The target is a Bacteroidota protein containing a Por secretion system C-terminal sorting domain: MKTFIFATAIAMMLSISLQASTGGKTGTMKAKVHIFQTNTESVDVYVAKIPGQLVKVTICSASGTPLMKTRIKKQGSRYLRYHLNGLPAGSYDVLVEQNGEVISEMKIQK

The starting design is a 77-residue minibinder: DAEFEAILQLESIDEAFPRFLALFEAMYRRRGASGSEEERERIDRTAPRYIRRFTRFADRLMRARLRRQRQGGGDNQ

Co-folded model of the target and the binder:
Amino acid sequence: MKTFIFATAIAMMLSISLQASTGGKTGTMKAKVHIFQTNTESVDVYVAKIPGQLVKVTICSASGTPLMKTRIKKQGSRYLRYHLNGLPAGSYDVLVEQNGEVISEMKIQK
Amino acid sequence: DAEFEAILQLESIDEAFPRFLALFEAMYRRRGASGSEEERERIDRTAPRYIRRFTRFADRLMRARLRRQRQGGGDNQ
């Protein structure tokens, strides 16, 4: 029961392509991410991270249109479950970003 | 329960994370295949508890890794 988290509205639009990364070596602690489609109408995303790391989860249509977005920053590890009941049958992409970089991605079928 | 408890004894999140997820997915698939209401209810009680416990465990491992990185390589092999 406490494990269900619905997608929340995205409060802000950040232009993340402003990164000028050359080394990228310093202490970038990658979040651990797993995407698991539990059935045709539900997908789970488990994120293991430290508090303060910004992770964004986006579910996109096949055309790339973002449909659901969730930001996790102040919390550490979180388990998210997205209900797809209101979406048409078809292909969708689940994207997980850390600080503007895609760190996990999965195509799912509804 | 014995496999879950063994996972919580691991020292690396890189090892523990996939092991837990495999266990959790298997439990959830068994819930979907179960004809027994009692077993489904038992899984429904177990799954959130596993998530809570593993989440606390993962948070501890991630924090420990961060502390080692901040302190440089002095704590490493």

The site is a stretch of beta strands with loops at its edge. The target's strands present the aromatic side chains of H34, F36, Y46 and Y79, the smaller V33 and A48, and the positively charged K32 and R81. Its loops add M29, K49, I50 and S77. The binder lays its second helix across the strands, while its third helix runs from target Y79 and Y46 out to the loops.

Everything here is an in silico prediction: structures and binding outcomes alike are computed, not measured. Each trial mutates the baseline, meaning the best design so far, and is compared with it.

## Trial 1: Q69->R

Incorporating Q69->R is predicted to leave affinity about the same. Binder Q69, in the third helix, only grazes target M29. The pose shifts with arginine, but the longer side chain still just brushes target G27 and M29, apparently too lightly to matter. The starting design remains the baseline.

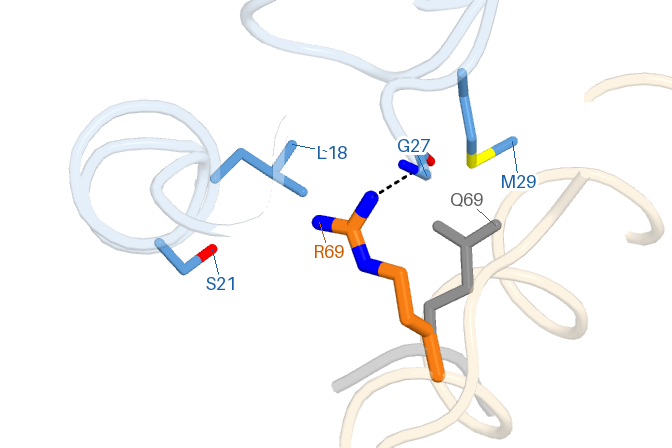
Q69->R near target L18, S21, G27 and M29, with the old side chain in gray (laid onto the new pose), the new one in orange and target residues in blue. These views use one predicted model apiece and draw its polar contacts as dashes; a bond that most other predictions lack is treated as absent in the text.

## Trial 2: I13->L

With I13->L, the binder ends up binding far worse in the prediction. Binder I13, in the second helix, rests against target K32, whereas the leucine variant cannot be placed reliably on the target. The two side chains are the same size, so shape is the likely issue: isoleucine branches at the beta carbon, next to the backbone, and leucine one carbon farther out. I13 stays.

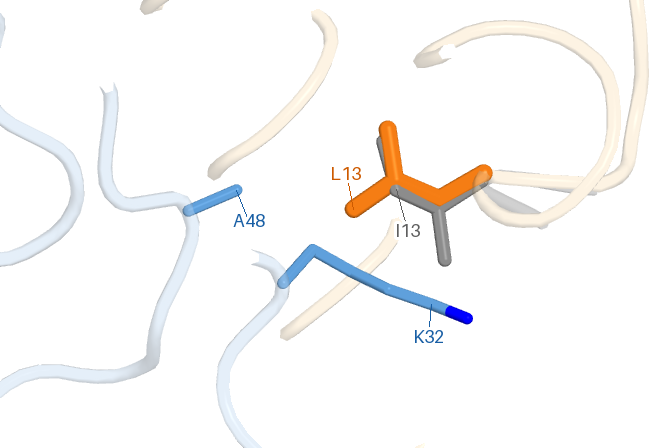
I13->L laid onto the baseline pose, beside target K32 and A48.

## Trial 3: D59->H

For the D59->H variant, the predicted strength of binding shrinks sharply. Binder D59, in the third helix, hydrogen bonds to both the backbone and the side chain of target S77. With histidine, no convincing bound arrangement emerges. A compact carboxylate can accept both bonds at once, which a bulkier ring probably cannot do here. The baseline keeps D59.

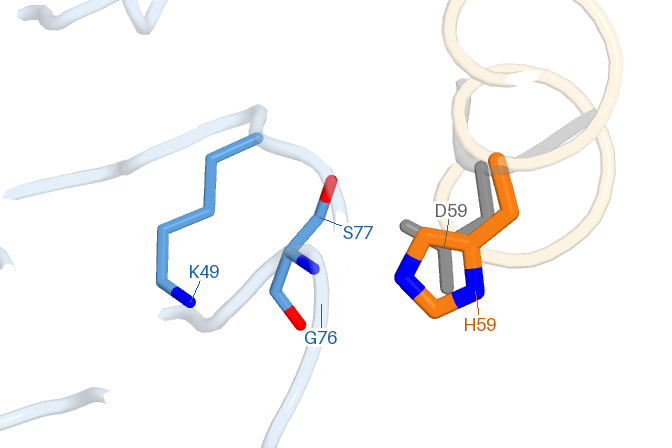
D59->H laid onto the baseline pose, with target K49, G76 and S77.

## Trial 4: F17->M

If you make F17->M in this binder, modelled binding goes down steeply. Binder F17 reaches from the second helix into a patch formed by target K32, V33, H34, Y46 and A48. Methionine is also hydrophobic, yet the variant has no dependable docking position. Its slender, flexible chain may fill the patch less firmly. The mutation is dropped.

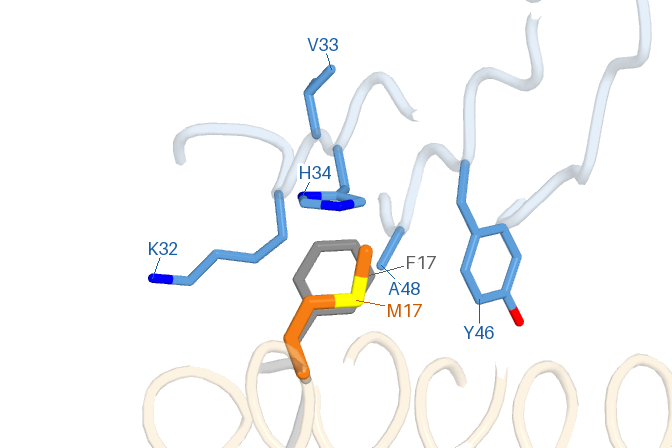
F17->M laid onto the baseline pose, among target K32, V33, H34, Y46 and A48.

## Trial 5: L66->M

Incorporating L66->M is expected to reduce affinity. Binder L66, in the third helix, lies against two hydrophobic loop residues of the target, M29 and I50. Methionine keeps the contact with I50 but loses M29, which suggests that leucine's forked tip is better at touching both. L66 stays.

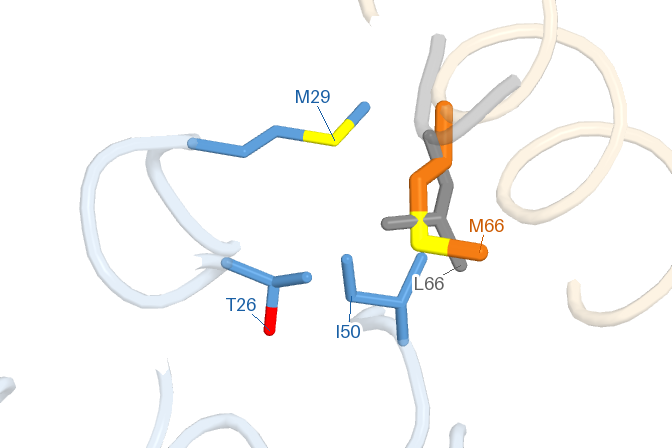
L66->M with target T26, M29 and I50.

## Trial 6: L21->P

As for L21->P, the binder is predicted to bind about as well as before. Binder L21, in the second helix, touches target H34 and Y46. Proline keeps only H34, and the pose shifts. Since proline also tends to disrupt helices, a penalty would be unsurprising, and the contacts don't explain its absence. The baseline is unchanged.

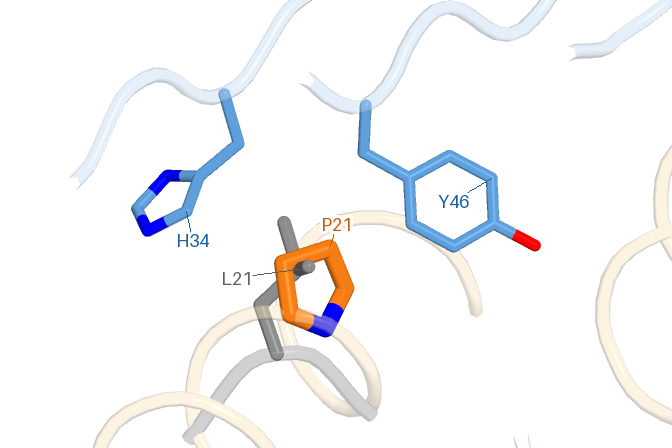
L21->P beside target H34 and Y46.

## Trial 7: D14->W

For the D14->W variant, computed binding strength falls a long way. Binder D14, in the second helix, sits against target K32 and forms a salt bridge with it. Tryptophan removes the negative charge and adds a large ring system, and either change could be why the binder no longer settles into a credible pose. D14 is retained.

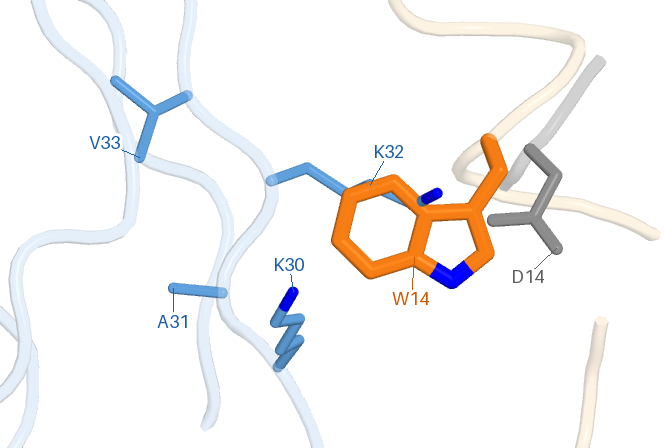
D14->W laid onto the baseline pose, near target K30, A31, K32 and V33.

## Trial 8: F24->L

If you make F24->L, predicted binding goes up substantially. Binder F24, in the second helix, presses on target Y79, while leucine only skims target F36 and Y79. The gains appear elsewhere: binder Y28 hydrogen bonds to target Y79, binder I51 makes a backbone hydrogen bond to target Y46, and binder D59 nestles against target S77. Removing the bulky ring plausibly lets both helices seat better. This variant becomes the baseline.

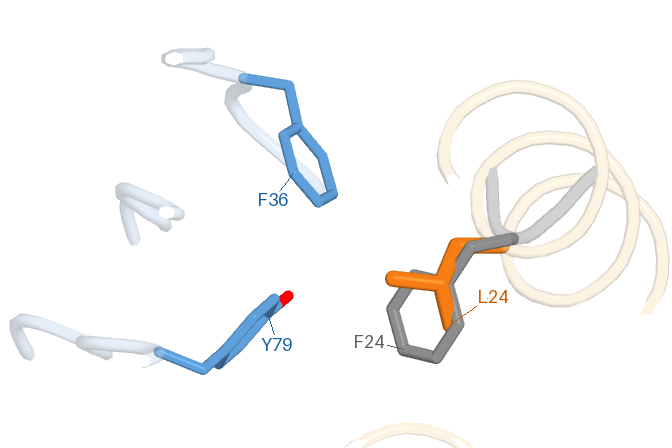
F24->L with target F36 and Y79.

## Trial 9: F17->Y

Incorporating F17->Y is predicted to reduce affinity greatly. Tyrosine adds just a hydroxyl to the binder ring that sits among target K32, V33, H34, Y46 and A48, yet the complex can no longer be modelled with confidence. The patch may have no room for that group, or no partner for it once buried. The mutation is set aside.

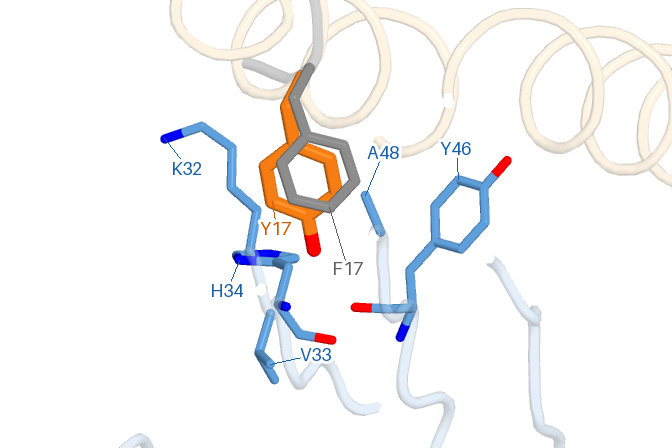
F17->Y laid onto the baseline pose, among target K32, V33, H34, Y46 and A48.

## Trial 10: F17->L and R65->E

With F17->L and R65->E together, the binder ends up binding better in the model. Binder L17 touches target K32 and Y46, a smaller footprint than phenylalanine had. In the third helix, binder R65 lies on target M29 with its positive charge close to target K32. Glutamate keeps the M29 contact and removes that like-charge pairing.

The pose also shifts. Binder L21 and E25 gain packing against target F36, as does binder Y28 against target R81. Meanwhile, binder D14 loses its packing against target K32, binder F20 leaves target Y46, and binder E25 loses its hydrogen bond to target H34. Charge relief and a better fit at position 17 are both plausible causes, but neither mutation is tested alone. Both enter the baseline.

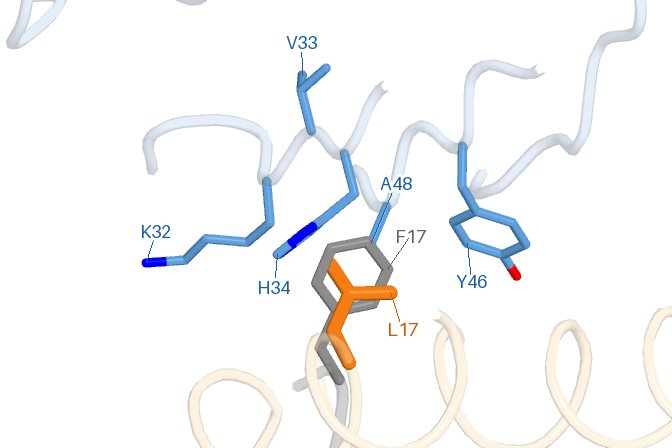
F17->L among target K32, V33, H34, Y46 and A48.

## Trial 11: I13->W

For the I13->W variant, the expected strength of binding shrinks drastically. Binder I13 fits against target K32, but with tryptophan the binder's placement becomes uncertain. The indole is probably too large for a spot where even leucine fares badly. The baseline keeps I13.

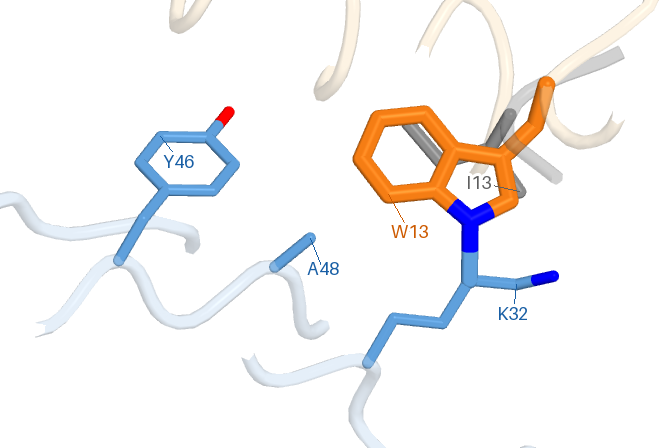
I13->W with target K32, Y46 and A48.

## Trial 12: I13->Q

If you make I13->Q, computed binding goes down by a wide margin. Glutamine trades the packing against target K32 for a hydrogen bond to target Y46, and the pose shifts. Binder L17 comes off target K32, while binder L24 and E25 come off target F36. The new bond seems a poor exchange for packing lost along the helix, and the mutation is dropped.

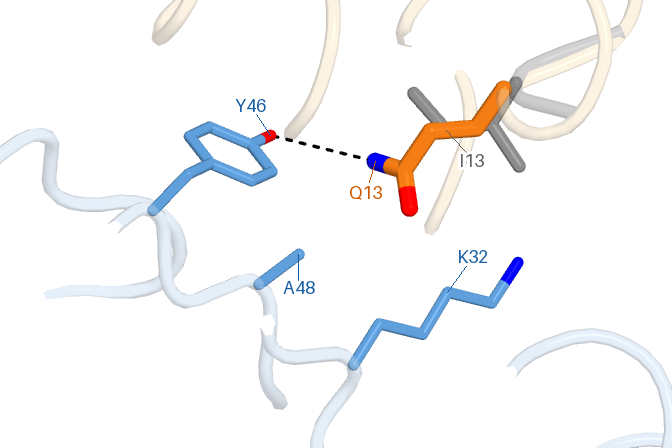
I13->Q near target K32, Y46 and A48, with the old binder laid onto the new pose.

## Trial 13: L21->M

Incorporating L21->M is predicted to boost affinity. Methionine touches the same target residues as leucine does, H34, F36 and Y46, and binder L17 gains a contact with target V33. A flexible, sulfur-containing chain often sits well against aromatic rings, and it may mould to this cluster more closely. M21 joins the baseline.

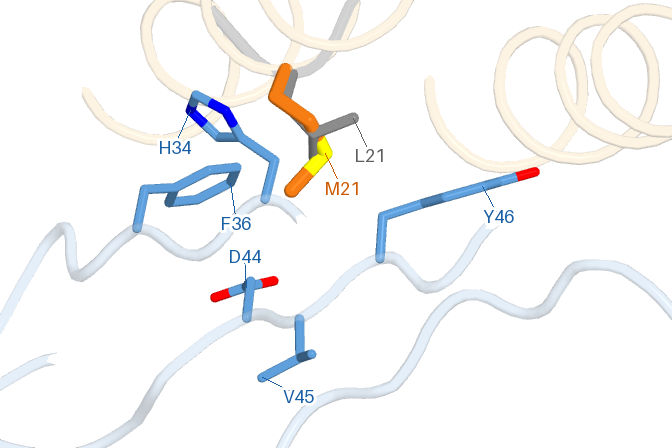
L21->M near target H34, F36, D44, V45 and Y46, with the old binder laid onto the new pose.

## Trial 14: N76->M

As for N76->M, the binder is expected to bind about as well as before. Position 76 lies in the loop at the binder's C-terminal end, where neither asparagine nor methionine makes lasting contact with the target. The added hydrophobic surface presumably has nothing to rest on. N76 stays.

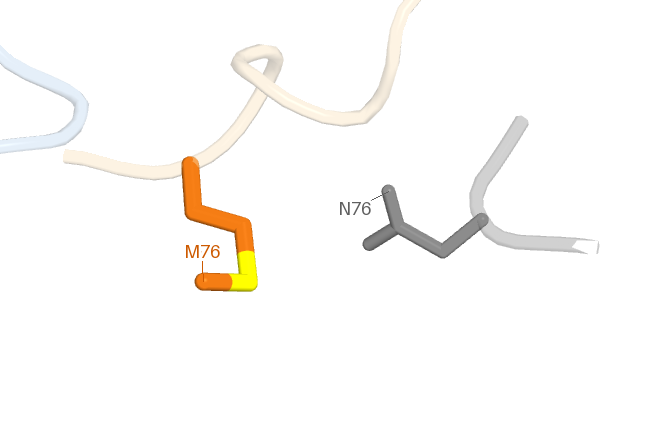
N76->M with the old binder laid onto the new pose and no target residue close enough to draw.

## Trial 15: L24->M and T55->Y

For the variant with L24->M and T55->Y, predicted binding strength holds about level. Binder M24 lies against target F36 and Y79, just as leucine does. In the third helix, binder T55 hydrogen bonds to target Y46 and touches target S77. Tyrosine gives up that bond, spreads over target Y46, S77, R78 and Y79, and hydrogen bonds to the Y79 backbone.

Elsewhere, binder F20 picks up target Y46 and Y79, and binder M21 reaches target D44, but binder I13 loses target A48 and binder Y28 loses target F36. Gains and losses may cancel, as may the two mutations. Neither is carried forward.

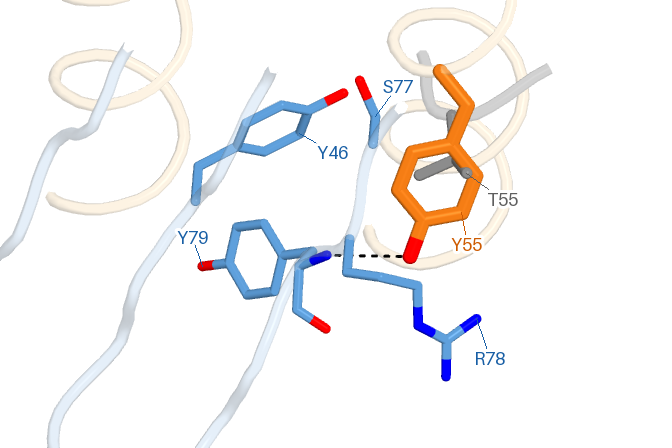
T55->Y with target Y46, S77, R78 and Y79.

## Trial 16: L24->V

If you make L24->V, modelled binding stays put. Valine still reaches target F36 and Y79, and binder M21 gains a contact with target Y79. Position 24 appears to accept several nonaromatic hydrophobic side chains, which fits the idea that phenylalanine is too bulky there. The baseline keeps L24.

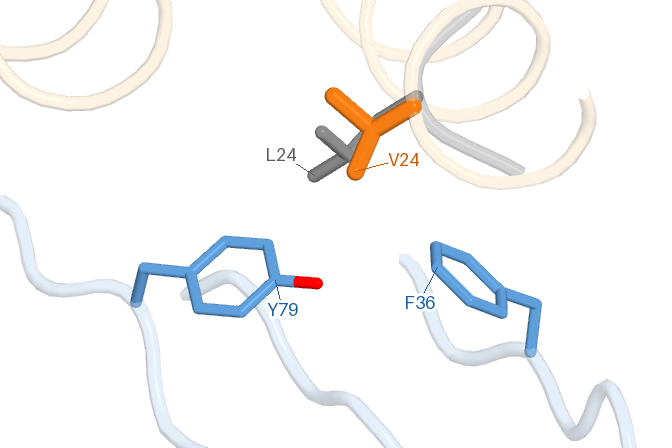
L24->V with target F36 and Y79.

## Trial 17: D75->E

Incorporating D75->E is not expected to alter affinity appreciably. The mutation lengthens an acidic side chain in the binder's terminal loop. Neither version engages the target in any steady way, which likely accounts for the result. D75 stays.

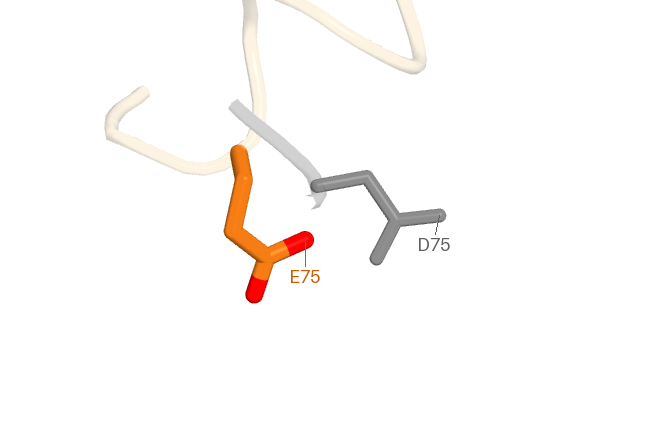
D75->E with the old binder laid onto the new pose and no target residue within drawing range.

## Trial 18: I13->T and R29->I

With I13->T and R29->I, the binder ends up with much the same predicted binding. Binder I13 touches target K32 and A48 in this baseline, and threonine keeps only K32. Farther along the second helix, binder R29 hydrogen bonds to the backbone of target Q37 and leans on target T38. Isoleucine retains only the T38 contact.

Threonine shares isoleucine's beta branch, which may be why position 13 tolerates it and not leucine, tryptophan or glutamine. However, R29->I could be masking a cost. Neither mutation is kept.

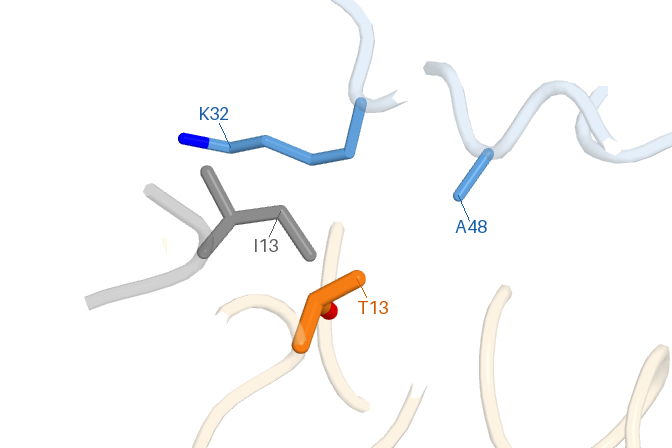
I13->T beside target K32 and A48.

## Trial 19: I51->F

For the I51->F variant, computed binding strength shrinks severely. Binder I51, in the third helix, rests on target Y79, and phenylalanine touches target Y46 as well. The contacts alone don't explain the drop, though the larger ring might crowd those tyrosines. I51 stays.

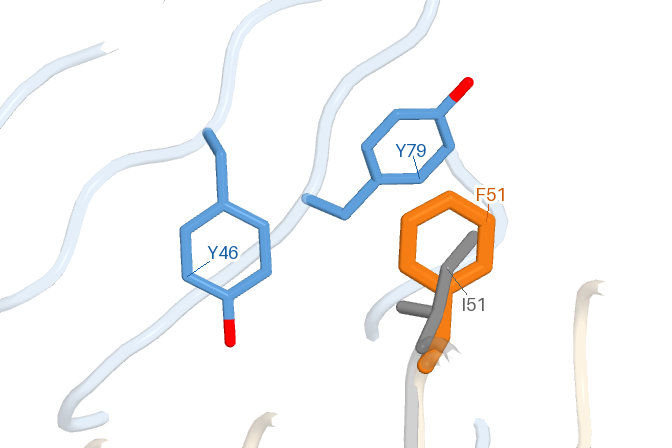
I51->F near target Y46 and Y79, with the old binder laid onto the new pose.

## The best design

The best design in the series carries F17->L, L21->M, F24->L and R65->E. Its interface is modelled with confidence, and it is predicted to bind far better than the starting design.

Its sequence is: DAEFEAILQLESIDEALPRFMALLEAMYRRRGASGSEEERERIDRTAPRYIRRFTRFADRLMRAELRRQRQGGGDNQ

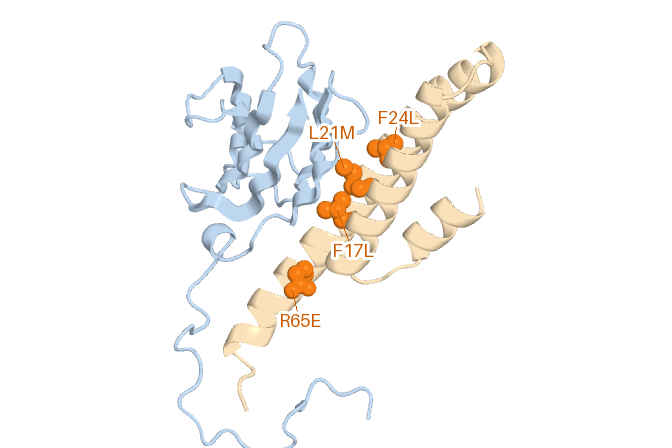
The whole final complex, with the target in pale blue, the binder in pale orange and the side chains that differ from the start as orange spheres.

## What this target wants

Along the binder's second helix, the predictions favor medium-sized hydrophobic side chains facing the target's strands. Position 13 seems to need a compact, beta-branched residue, such as isoleucine, against target K32 and A48. Position 17 takes phenylalanine or leucine beside target K32 and Y46, though leucine is only seen together with E65. Methionine is preferred at 21, against target H34, F36 and Y46, and leucine or valine at 24, against target F36 and Y79.

On the third helix, the predictions favor keeping binder I51 on target Y79 and binder L66 across target M29 and I50. Acidic residues complete the interface: binder D14 forms a salt bridge with target K32, and binder D59 hydrogen bonds to target S77. Binder E65 may help by removing a positive charge near target K32.

The predictions argue against leucine, tryptophan or glutamine at binder position 13, methionine or tyrosine at 17, phenylalanine at 24 or 51, methionine at 66, and bulky rings in place of D14 or D59. Mutations in the terminal loop make little difference. Overall, this surface appears to favor a close match of shape and charge over larger side chains that simply touch more of it.